The target is the flagellar protein FliT from Serratia proteamaculans.

Target sequence: MERQQQLLAAYQQIHSLSSQMIALAQTERWEDLVELELAYVTAVESTAAFTGQAGPSMALQELLRNKLQQILDNETELKRLLQQRMDQLKELIGQSTRQNVVNSTYGQFNDRALLLGEPQIR

Starting antibody Fv: VH: QVQLVQSGAEVKKPGASVKVSCKASGYSFTRYAINWVRQAPGQGLEWMGEIFPLVNVRYYDEKFQGRVTMTRDTSISTAYMELSRLRSDDTAVYYCARLKISGNDGFDYWGQGTTVTVSS VL: DIQMTQSPSFLSASVGDRVTITCRASQSISDYLAWYQQKPEKAPKRLIYKASSLSSGVPSRFSGSGSGTEFTLTISSLQPEDFATYYCQQSYSLPWTFGQGTKLEIK

Folding the sequences together gives this model.
């Protein structure tokens, strides 16, 4: 019971961090965003300590799943903003320079498990 | 098209460990939980546990507590299940399957299965 | 844990027959129940979710009904390709649990 309440608090922290990262992306504070991403990845990986036990209440299960959906929505929006940034940089810098900048930025977020699933073919 | 592609068959001795991989494609890996289900020869389906790739939370069935570890690597859209201290009754086909994190709709896509044989 | 009990364990029927398989939960699971079909040497395939919703690509001869503790899977006109084992599964609360299965033989 208490561990599941602590898990909800952990999810709230992850959601807060991702909301702050979105705000930094929207205001083009890219250096601050990179710095905050380390805290985000640490918070995400730390949830391994909350291996579920039988029997949280159905109400608590619903709260946990709702918060997960909010984190997912933030991940989706942040991915969109980062893609916009990469497209902007490609247009400004040219092919050879664009490729180096895109690889560095994208690789940095990929390597830190900023939870990009395999891209959907849309 | 959604696919879950699992690693190949394994033959193990009692006491060893096995690690099965499940690579997802055709969808955003973090939108779904990954569940592991096994089936011994001639037997029914047995749920083992689930992991949420968006975060790192795992739920294990009591029967496997202490012997199973579920992990994921979001950079390659891959989930893993490791079962240790293998016994002959761990001989089974091991499946991964996905479940929406926001819904209780059961498992809509399954991997092809990985046969694990434990024999002396 | 929520126990799921299927009946019958074995069923033999002819092509064209109406077949009904039942699944009982040890406590109410609302409508959080799925049905799977499994053919030999193959992964299970989801037929029905939320007790009565037909999965994409599943023929309309399959239907599900029920809520609470009693659920049914119905095949309205059995076809030769329906030879398989059928499982119910509750998705109400962890741990997710399956029924023991119903093996359907055609003939």
């Amino acid at each position: 019971m208490e561990r599941q309440q602590q898990l909800l608090a952990a999810y709230q922290q992850i959601h807060s961090l991702s909301s702050q990262m979105i705000a930094l992306a929207q205001t083009e504070r890219w250096e601050d965003l990179v710095e905050l991403e380390l805290a985000y990845v640490t918070a995400v990986e730390s949830t391994a300590a909350f291996t579920g036990q039988a029997g949280p209440s159905m109400a608590l299960q619903e709260l946990l799943r709702n918060k997960l959906q909010q984190i997912l929505d933030n991940e989706t929006e942040l991915k969109r903003l980062l893609q916009q940034r990469m497209d902007q940089l490609k247009e400004l810098i040219g092919q050879s320079t664009r490729q180096n900048v895109v690889n560095s930025t994208y690789g940095q977020f990929n390597d830190r498990a900023l939870l990009l699933g395999e891209p959907q073919i849309r | 098209q959604v696919q879950l592609v699992q690693s190949g068959a394994e033959v193990k001795k009692p006491g060893a460990s096995v690690k099965v991989s499940c690579k997802a494609s055709g969808y955003s890996f973090t939108r779904y939980a990954i569940n592991w289900v096994r089936q011994a020869p001639g037997q029914g389906l047995e749920w083992m546990g689930e992991i949420f790739p968006l975060v790192n939370v795992r739920y294990y069935d009591e029967k496997f507590q202490g012997r199973v570890t579920m992990t994921r690597d979001t950079s390659i859209s891959t989930a893993y299940m490791e079962l240790s201290r293998l016994r002959s009754d761990d001989t089974a086909v091991y499946y991964c399957a996905r479940l929406k994190i926001s819904g209780n709709d059961g498992f809509d896509y399954w991997g092809q299965g990985t046969t694990v044989t434990v024999s002396s | 844990d929520i126990q799921m009990t299927q009946s019958p364990s074995f069923l033999s029927a002819s092509v064209g027959d109406r077949v009904t398989i039942t699944c009982r939960a040890s406590q109410s699971i609302s409508d959080y129940l799925a049905w799977y079909q499994q053919k030999p040497e193959k992964a299970p395939k989801r037929l029905i979710y939320k007790a009565s919703s037909l999965s994409s690509g599943v023929p309309s001869r399959f239907s599900g009904s029920g809520s609470g503790t009693e659920f049914t899977l119905t095949i309205s006109s059995l076809q030769p390709e329906d030879f398989a084992t059928y499982y119910c599964q509750q998705s109400y609360s962890l741990p997710w649990t399956f029924g023991q299965g119903t093996k359907l033989e055609i003939k």

Every structure and binding outcome here comes from computation, and none has been measured.

We begin with H:L54V, H:V55F and H:S102T (H: and L: mark the sequentially numbered heavy and light chains; unprefixed residues are FliT's). In CDR-H2, H:Leu54 lies against Leu68, Ile71, Leu72 and Glu75, and H:Val55 against Tyr11 and Leu68, while H:Ser102 in CDR-H3 grazes Gln69. True or false: these substitutions change predicted binding very little.

False; it deteriorates. H:Val54 loses Ile71 and Glu75, H:Phe55 reaches Ile14, Val44 and Ile71, H:Thr102 meets Arg65, and the antibody shifts. Shrinking one side chain while enlarging its neighbour may spoil the loop's fit against the helices.

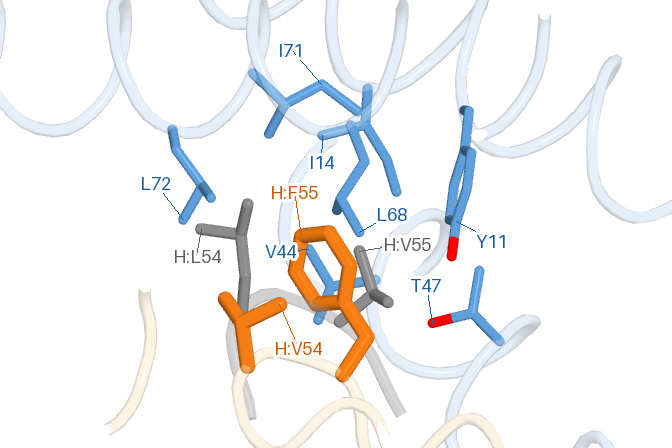
H:V55F and H:L54V near Tyr11, Leu68 and Ile71, with old side chains gray, new ones orange and target residues blue. These views use one predicted model apiece and draw its polar contacts as dashes; a bond that most other predictions lack is treated as absent in the text.

H:Phe29 in CDR-H1 has no steady contact with FliT, and L:Tyr92 in CDR-L3 rests on Met58. Could you tell me whether H:F29K with L:Y92M is likely to hurt the interaction?

Yes, it is predicted to hurt. L:Met92 keeps Met58, but H:Lys29 engages Gly117 and Pro119 in a shifted pose, and H:Leu54 leaves Leu68 and Ile71. A phenylalanine here usually supports CDR-H1 from within, which lysine would do poorly.

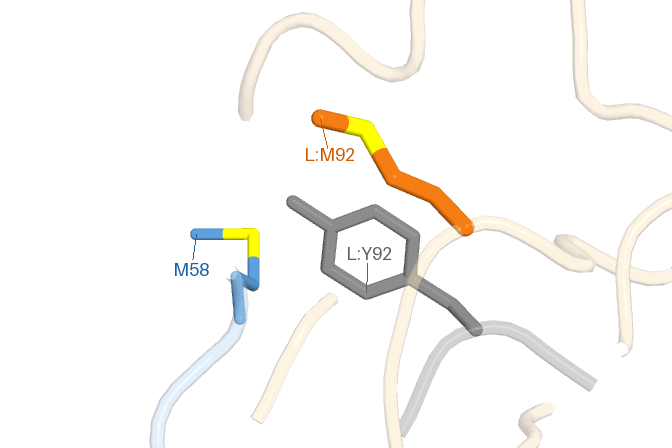
L:Y92M beside Met58.

H:Thr30 hydrogen-bonds to Glu75, while H:Asn56 bonds to Glu45 and Thr47 and touches Ala48. Is binding lower or higher after H:T30W and H:N56W?

Lower, by prediction. H:Trp30 covers Leu72, Glu75 and Leu116, but H:Trp56 gives up the bonds to Glu45, which also loses its salt bridge with H:Arg72. The added bulk apparently fails to repay the lost polar contacts.

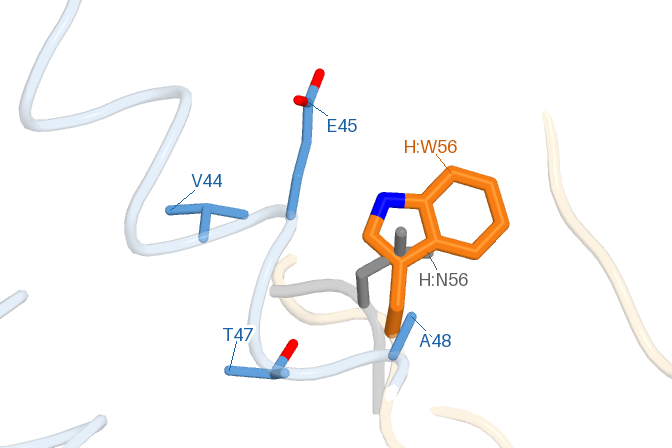
H:N56W beside Glu45, Thr47 and Ala48.

Now take H:Y27T, at a CDR-H1 position with no lasting target contact, and H:L54H, replacing the leucine beside Leu68, Ile71, Leu72 and Glu75. True or false: binding hardly changes.

False; predicted binding improves, and this variant becomes the parent sequence for the trials that follow. H:His54 still lies against Leu72 and hydrogen-bonds to Tyr40 and Glu75, while H:Arg31 gains bonds to Asp73, Thr76 and the Leu72 backbone. A ring that both packs and bonds plausibly suits this partly polar site, though neither substitution is tested alone.

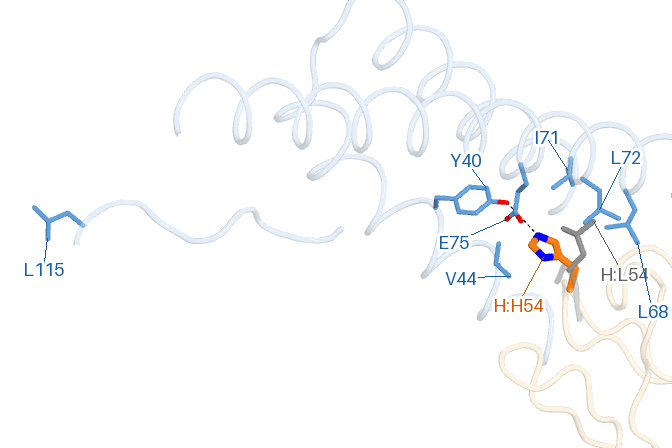
H:L54H among Tyr40, Leu72 and Glu75.

H:Arg31 now holds Leu72, Asp73 and Thr76, and the backbone of H:Lys100 in CDR-H3 bonds to Arg65. Would you expect H:R31N with H:K100Y to hurt?

No, the modelled interaction stays about the same, and the parent sequence is kept. H:Asn31 only brushes Leu72, but H:Tyr100 bonds to Gln69 and H:Glu50 forms a salt bridge with Arg65. The gains may offset the losses.

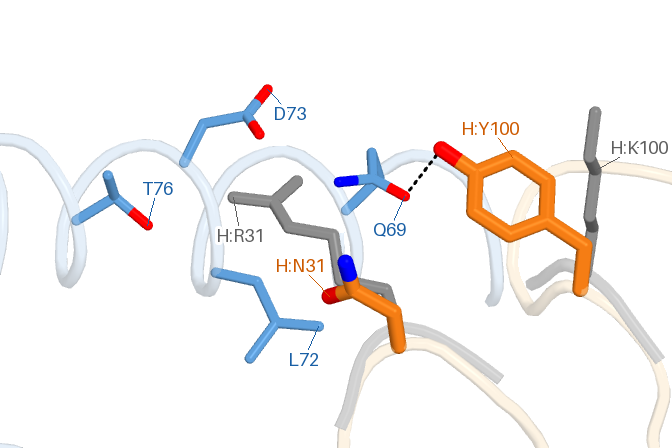
H:R31N and H:K100Y near Gln69, Leu72, Asp73 and Thr76.

Suppose H:R31N, replacing that same arginine, comes with H:V55L and L:Y92F. H:Val55 touches Tyr11 and Leu68, L:Tyr92 touches Met58, and their backbones bond to Thr47 and Gln61 respectively. Is binding lower or higher?

Far lower, in the prediction. The antibody cannot be placed reliably, so no contacts explain the result. Since H:R31N is tolerated in the previous trial and L:Y92F is conservative, crowding by H:Leu55 is a reasonable but unproven suspect.

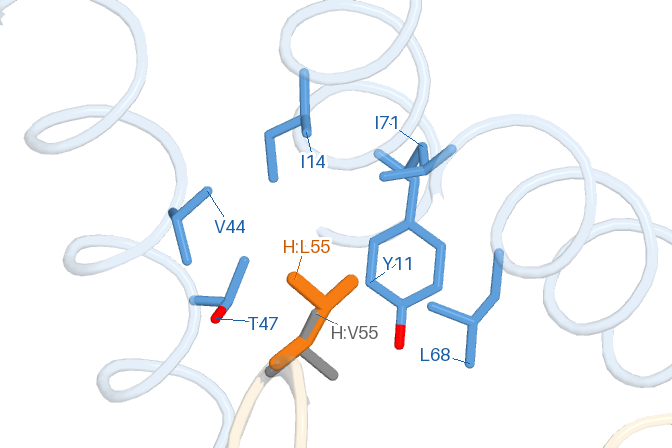
H:V55L among Tyr11, Thr47 and Leu68.

H:R31H and H:H54E replace the arginine at Asp73 and the histidine bonded to Tyr40 and Glu75. True or false: compared with the parent sequence, binding changes very little.

Probably false; predicted binding seems to deteriorate. H:His31 keeps Leu72 and Thr76 but lacks the salt bridge. H:Glu54 loses both hydrogen bonds and puts a negative charge beside Glu75, where repulsion is likely.

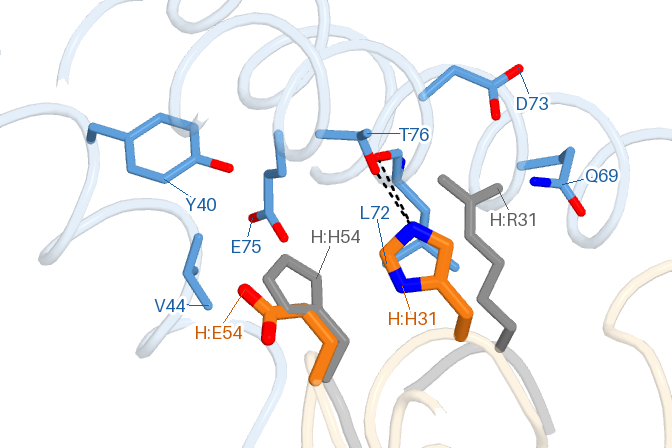
H:H54E and H:R31H near Tyr40, Asp73 and Glu75.

H:Ile101 in CDR-H3 rests on Leu68 and bonds to Arg65 through its backbone. Could you say whether H:I101R is likely to hurt when H:R31L also replaces the arginine holding Leu72, Asp73 and Thr76?

Yes, computed binding weakens. H:Leu31 makes no lasting contact, and H:Arg101 takes over Leu72 and Asp73 with the antibody in a different pose. Rebuilding the salt bridge from another loop may come at the expense of the overall fit.

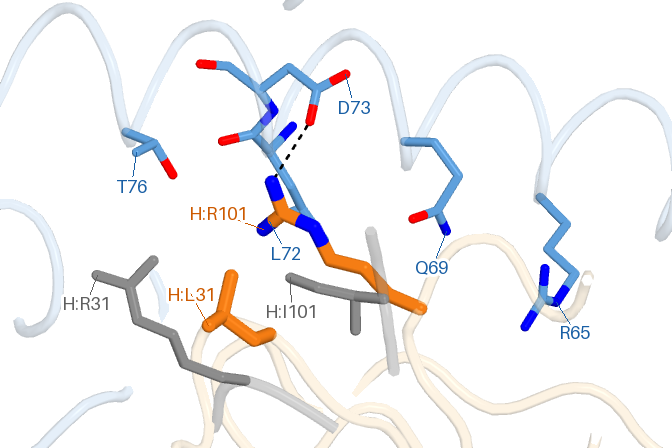
H:I101R and H:R31L near Arg65, Leu72 and Asp73, with the parent superimposed on the variant's pose.

H:Arg58 in CDR-H2 bonds to Thr51 and the Gly52 backbone, and L:Leu94 in CDR-L3 touches Gly55 in the same FliT loop. Is binding lower or higher after H:R58H and L:L94E?

Much lower, as modelled. Yet H:His58 retains both partners, and L:Glu94 forms a salt bridge with Arg65. Some contacts go, including H:Asn104 with Arg65 and L:Tyr32 with Met58, but they do not readily explain so large a drop.

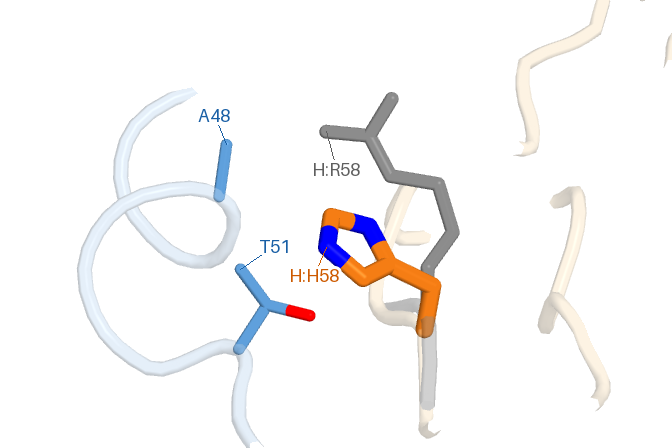
H:R58H beside Ala48 and Thr51.

H:Asn56 now only grazes Ala48, H:Tyr59 bonds to Gln4 and lies along Gly52, Gly55 and Pro56, and L:Tyr32 in CDR-L1 touches Met58. True or false: H:N56K, H:Y59H and L:Y32M make little difference.

False; predicted binding deteriorates sharply, and no dependable arrangement of the complex emerges. Losing the tyrosine that spans a FliT helix and loop could matter, but the three effects cannot be separated.

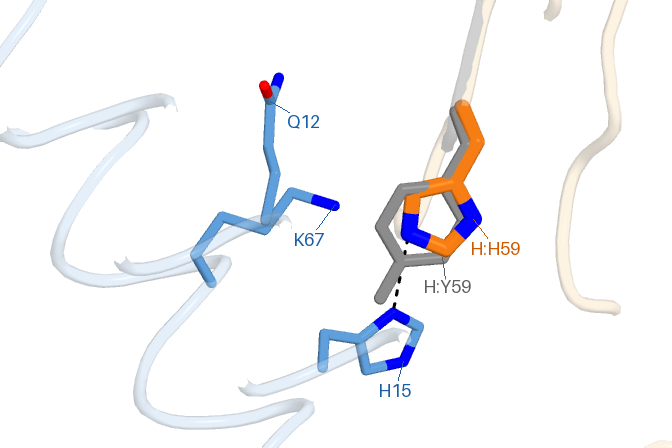
H:Y59H with Gln12, His15 and Lys67, the parent superimposed on the variant's pose.

H:Phe52 in CDR-H2 sits against Leu68, and L:Leu94 against Gly55. Would you say H:F52I with L:L94T is likely to hurt?

No, predicted binding is about the same, and neither is carried forward. H:Ile52 still meets Leu68, suggesting that this contact needs no aromatic ring. L:Thr94 adds hydrogen bonds to Gly55 and Gln61, which may merely replace bonds to water.

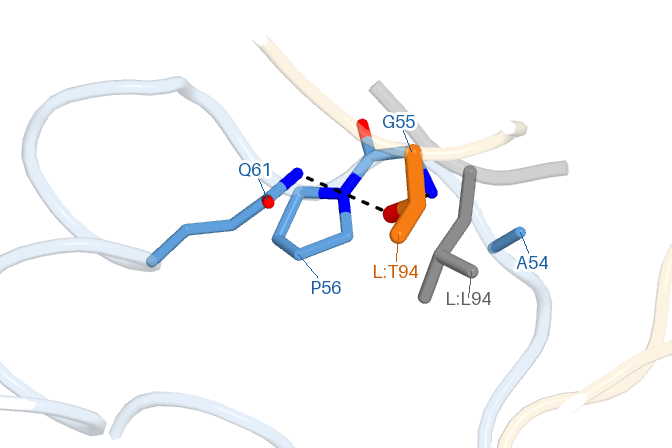
L:L94T beside Ala54, Gly55 and Gln61.

H:Asn56 skims Ala48, H:Ile101 contacts Arg65 and Leu68, and L:Trp96 in CDR-L3 lightly touches Gln61 and Arg65. Do H:N56L, H:I101L and L:W96Y leave binding lower or higher?

Lower, by computation. H:Leu56 spreads over Glu45, Ala48 and Ile121, and L:Tyr96 bonds to Arg65. However, hydrogen bonds disappear between H:Leu101 and Arg65, H:His54 and Glu75, and H:Val55 and Thr47. The new contacts may unseat more useful ones.

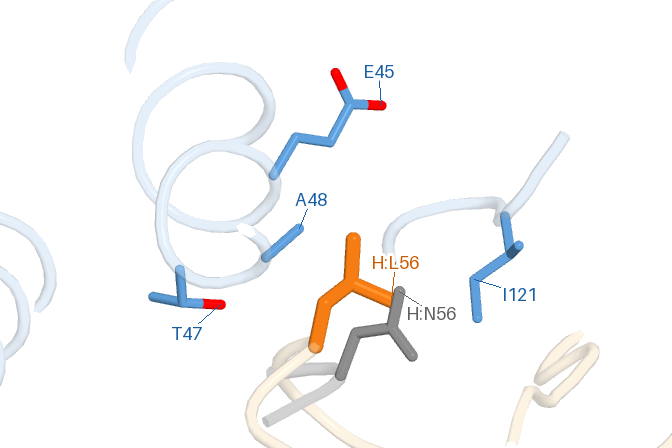
H:N56L among Glu45, Ala48 and Ile121.

H:T27Y restores tyrosine at a position without steady target contact, and H:R58K replaces the arginine bonded to Thr51 and Gly52. True or false: the pair changes binding very little.

False; modelled binding improves, and both enter the parent sequence. H:Lys58 lies against Thr51 and keeps the backbone bond to Gly52, while H:Glu50 and H:Ile101 gain contacts with Arg65. H:Tyr27 still has no steady partner. Lysine may fit the FliT loop better, or tyrosine may support CDR-H1 internally.

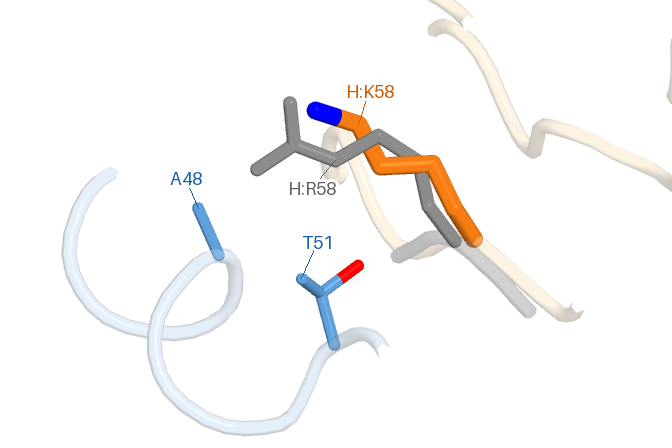
H:R58K beside Ala48 and Thr51.

With H:Val55 against Tyr11 and Leu68, and H:Lys58 against Thr51 and Gly52, could you tell me whether H:V55T and H:K58Y are likely to hurt?

Yes, they are predicted to. H:Thr55 hydrogen-bonds to Tyr11 but loses Leu68. H:Tyr58 holds Thr51 and Gly52, although nearby H:Asn56 and H:Val57 lose their packing on Ala48 and Thr47. A hydroxyl may be unwelcome in the hydrophobic valine site, and the ring may disturb its neighbours.

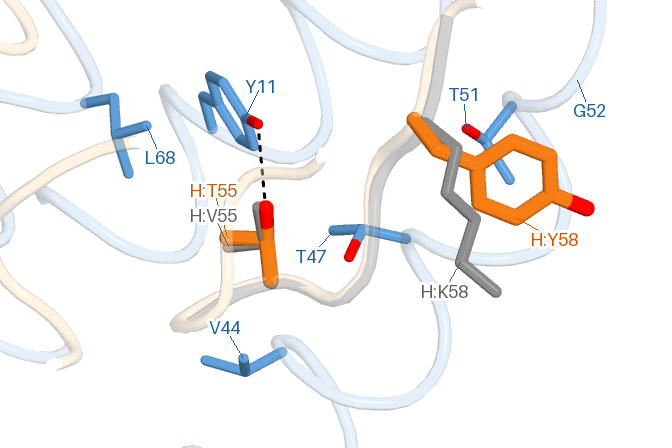
H:V55T and H:K58Y near Tyr11, Thr51, Gly52 and Leu68.

In the parent sequence, the H:Thr30 backbone bonds to Glu118, H:Ala33 has no steady partner, and H:His54 touches Leu72 and bonds to Glu75 and Leu116. Is binding lower or higher after H:T30R, H:A33L and H:H54F?

The prediction is lower. H:Phe54 makes broad hydrophobic contact, H:Arg30 pairs with Glu75, and H:Leu33 finds no steady partner. The salt bridges from H:Arg31 to Asp73 and H:Glu50 to Arg65 both break, which may outweigh those gains.

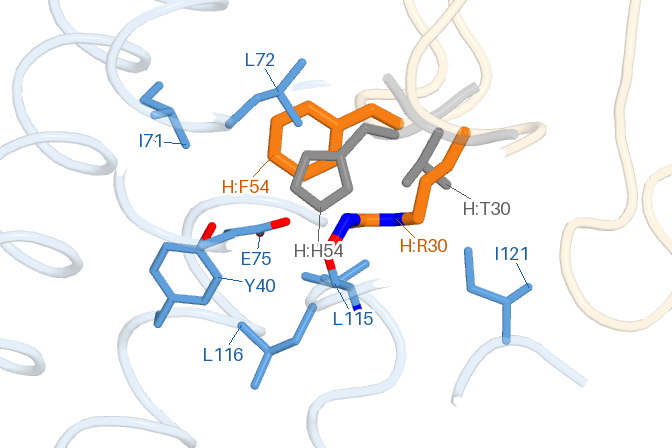
H:H54F and H:T30R near Ile71, Leu72, Glu75 and Leu115.

H:Leu99 in CDR-H3 just reaches Arg65, while L:Tyr92 contacts Met58 and, through its backbone, Gln61. True or false: H:L99W with L:Y92M changes binding very little.

True, as predicted, so the parent sequence stands. H:Trp99 remains marginal, and L:Met92 preserves both contacts. This tolerance hints that H:F29K is the harmful substitution in the second trial.

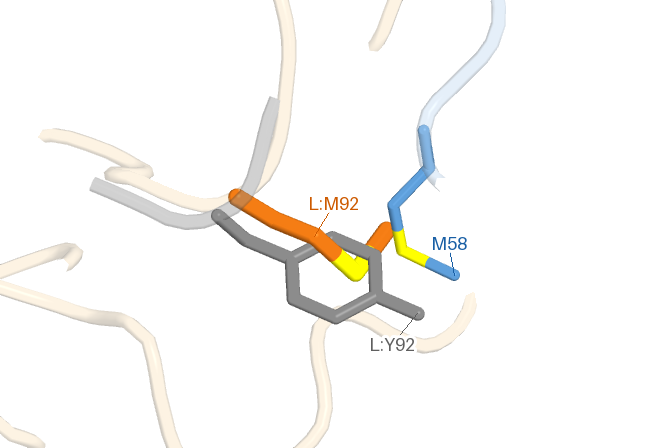
L:Y92M next to Met58.

Neither H:Ala33 in CDR-H1 nor H:Asn104 in CDR-H3 steadily contacts FliT, while H:His54 engages Leu72, Glu75 and Leu116. Would you expect H:A33I, H:H54F and H:N104R to hurt?

No, they are predicted to help, and all three join the parent sequence. H:Phe54 nestles among Val44, Ile71, Leu72, Glu75 and Leu116, H:Arg104 forms a salt bridge with Glu62, and H:Ile33 brushes Arg65. Unlike the earlier trial with H:H54F, this one keeps the salt bridges to Asp73 and Arg65. The ring's packing may pay only when the surrounding contacts survive.

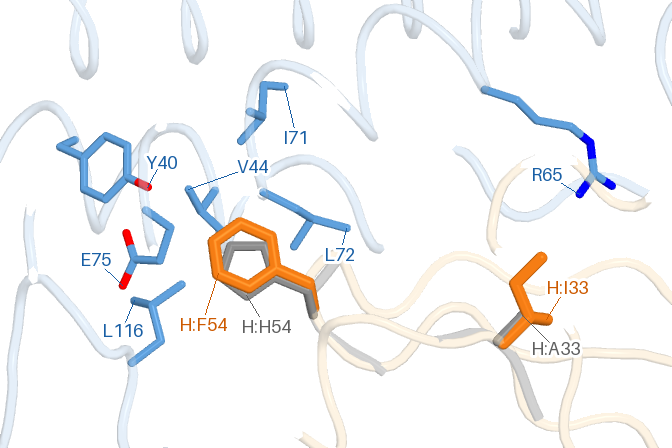
H:H54F and H:A33I near Val44, Arg65, Ile71 and Leu72.

H:Ile101 now lies along Arg65, Gln69 and Leu72, H:Arg104 pairs with Glu62, and L:Leu94 touches Gly55 and Gln61. Is binding lower or higher after H:I101V, H:R104N and L:L94S?

Neither; computed binding is essentially the same, and the parent sequence stays. H:Val101 covers similar ground, L:Ser94 bonds to Gln61, and H:Asn104 only skims Arg65. The Glu62 salt bridge seems either dispensable or compensated.

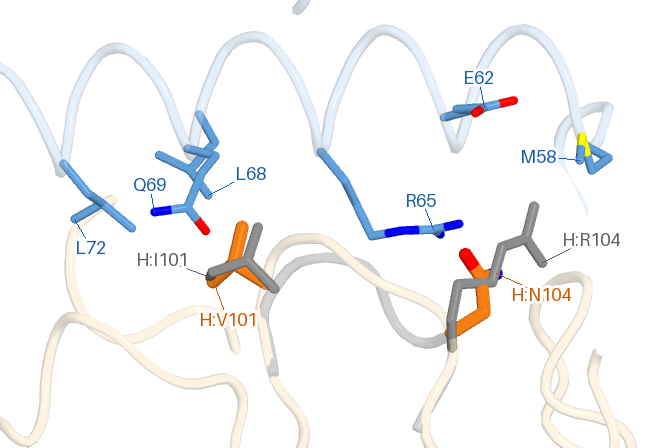
H:I101V and H:R104N near Glu62, Arg65, Gln69 and Leu72.

Now H:R104N, replacing the partner of Glu62, comes with H:S28T, at a CDR-H1 position lacking steady contact. True or false: binding changes very little.

True again in the prediction, and neither is kept. H:Asn104 bonds to Arg65, H:Thr28 gains no partner, and H:Ile101 loses contacts while the light chain gains some. This suggests that the earlier improvement owes more to H:Phe54 or H:Ile33 than to H:Arg104.

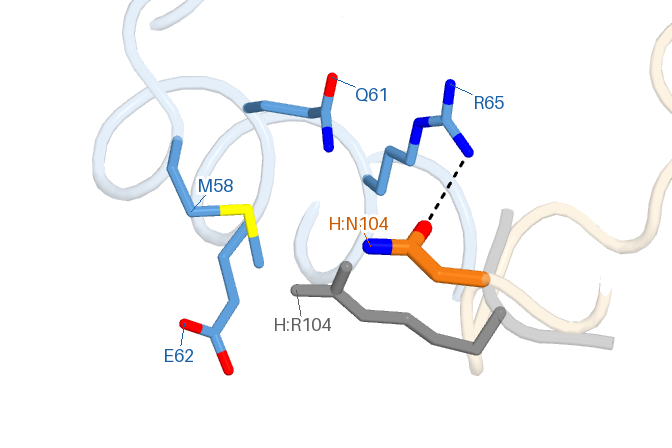
H:R104N near Glu62 and Arg65.

The best design overall carries H:A33I, H:L54F, H:R58K and H:N104R relative to the start, and is predicted to bind far better, with a confidently modelled interface.

Final sequence: VH: QVQLVQSGAEVKKPGASVKVSCKASGYSFTRYIINWVRQAPGQGLEWMGEIFPFVNVKYYDEKFQGRVTMTRDTSISTAYMELSRLRSDDTAVYYCARLKISGRDGFDYWGQGTTVTVSS VL: DIQMTQSPSFLSASVGDRVTITCRASQSISDYLAWYQQKPEKAPKRLIYKASSLSSGVPSRFSGSGSGTEFTLTISSLQPEDFATYYCQQSYSLPWTFGQGTKLEIK

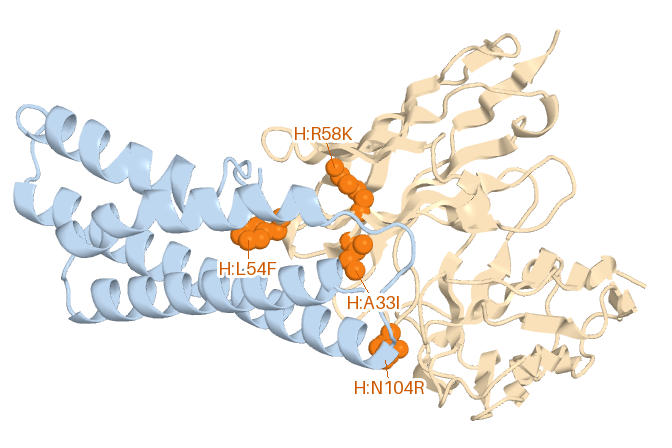
The final complex, with FliT pale blue, the antibody pale orange and side chains that differ from the start as orange spheres.

So what does FliT want from a binder? Because substitutions come in groups, the answer for each position is an inference. The predictions favor an interface centred on CDR-H2, with a ring at H:54 against Leu72 and Glu75, either histidine or, in the best design, phenylalanine. They favor small, hydrophobic H:Val55 against Tyr11 and Leu68, asparagine at H:56, and H:Lys58 and H:Tyr59 along the loop from Thr51 to Pro56.

Around that core, they favor a branched hydrophobic residue, isoleucine or valine, at H:101, and matching charges in H:Glu50 for Arg65 and H:Arg31 for Asp73, although either salt bridge can be lost without a clear cost when other contacts form. H:52, H:104, L:92 and L:94 allow some variety. The predictions lean against an acid beside Glu75, larger or polar side chains at H:55, rings at H:58, and charges at H:29 or L:94. Added contacts are no guarantee of better predicted binding, especially when they displace those already holding the antibody in place.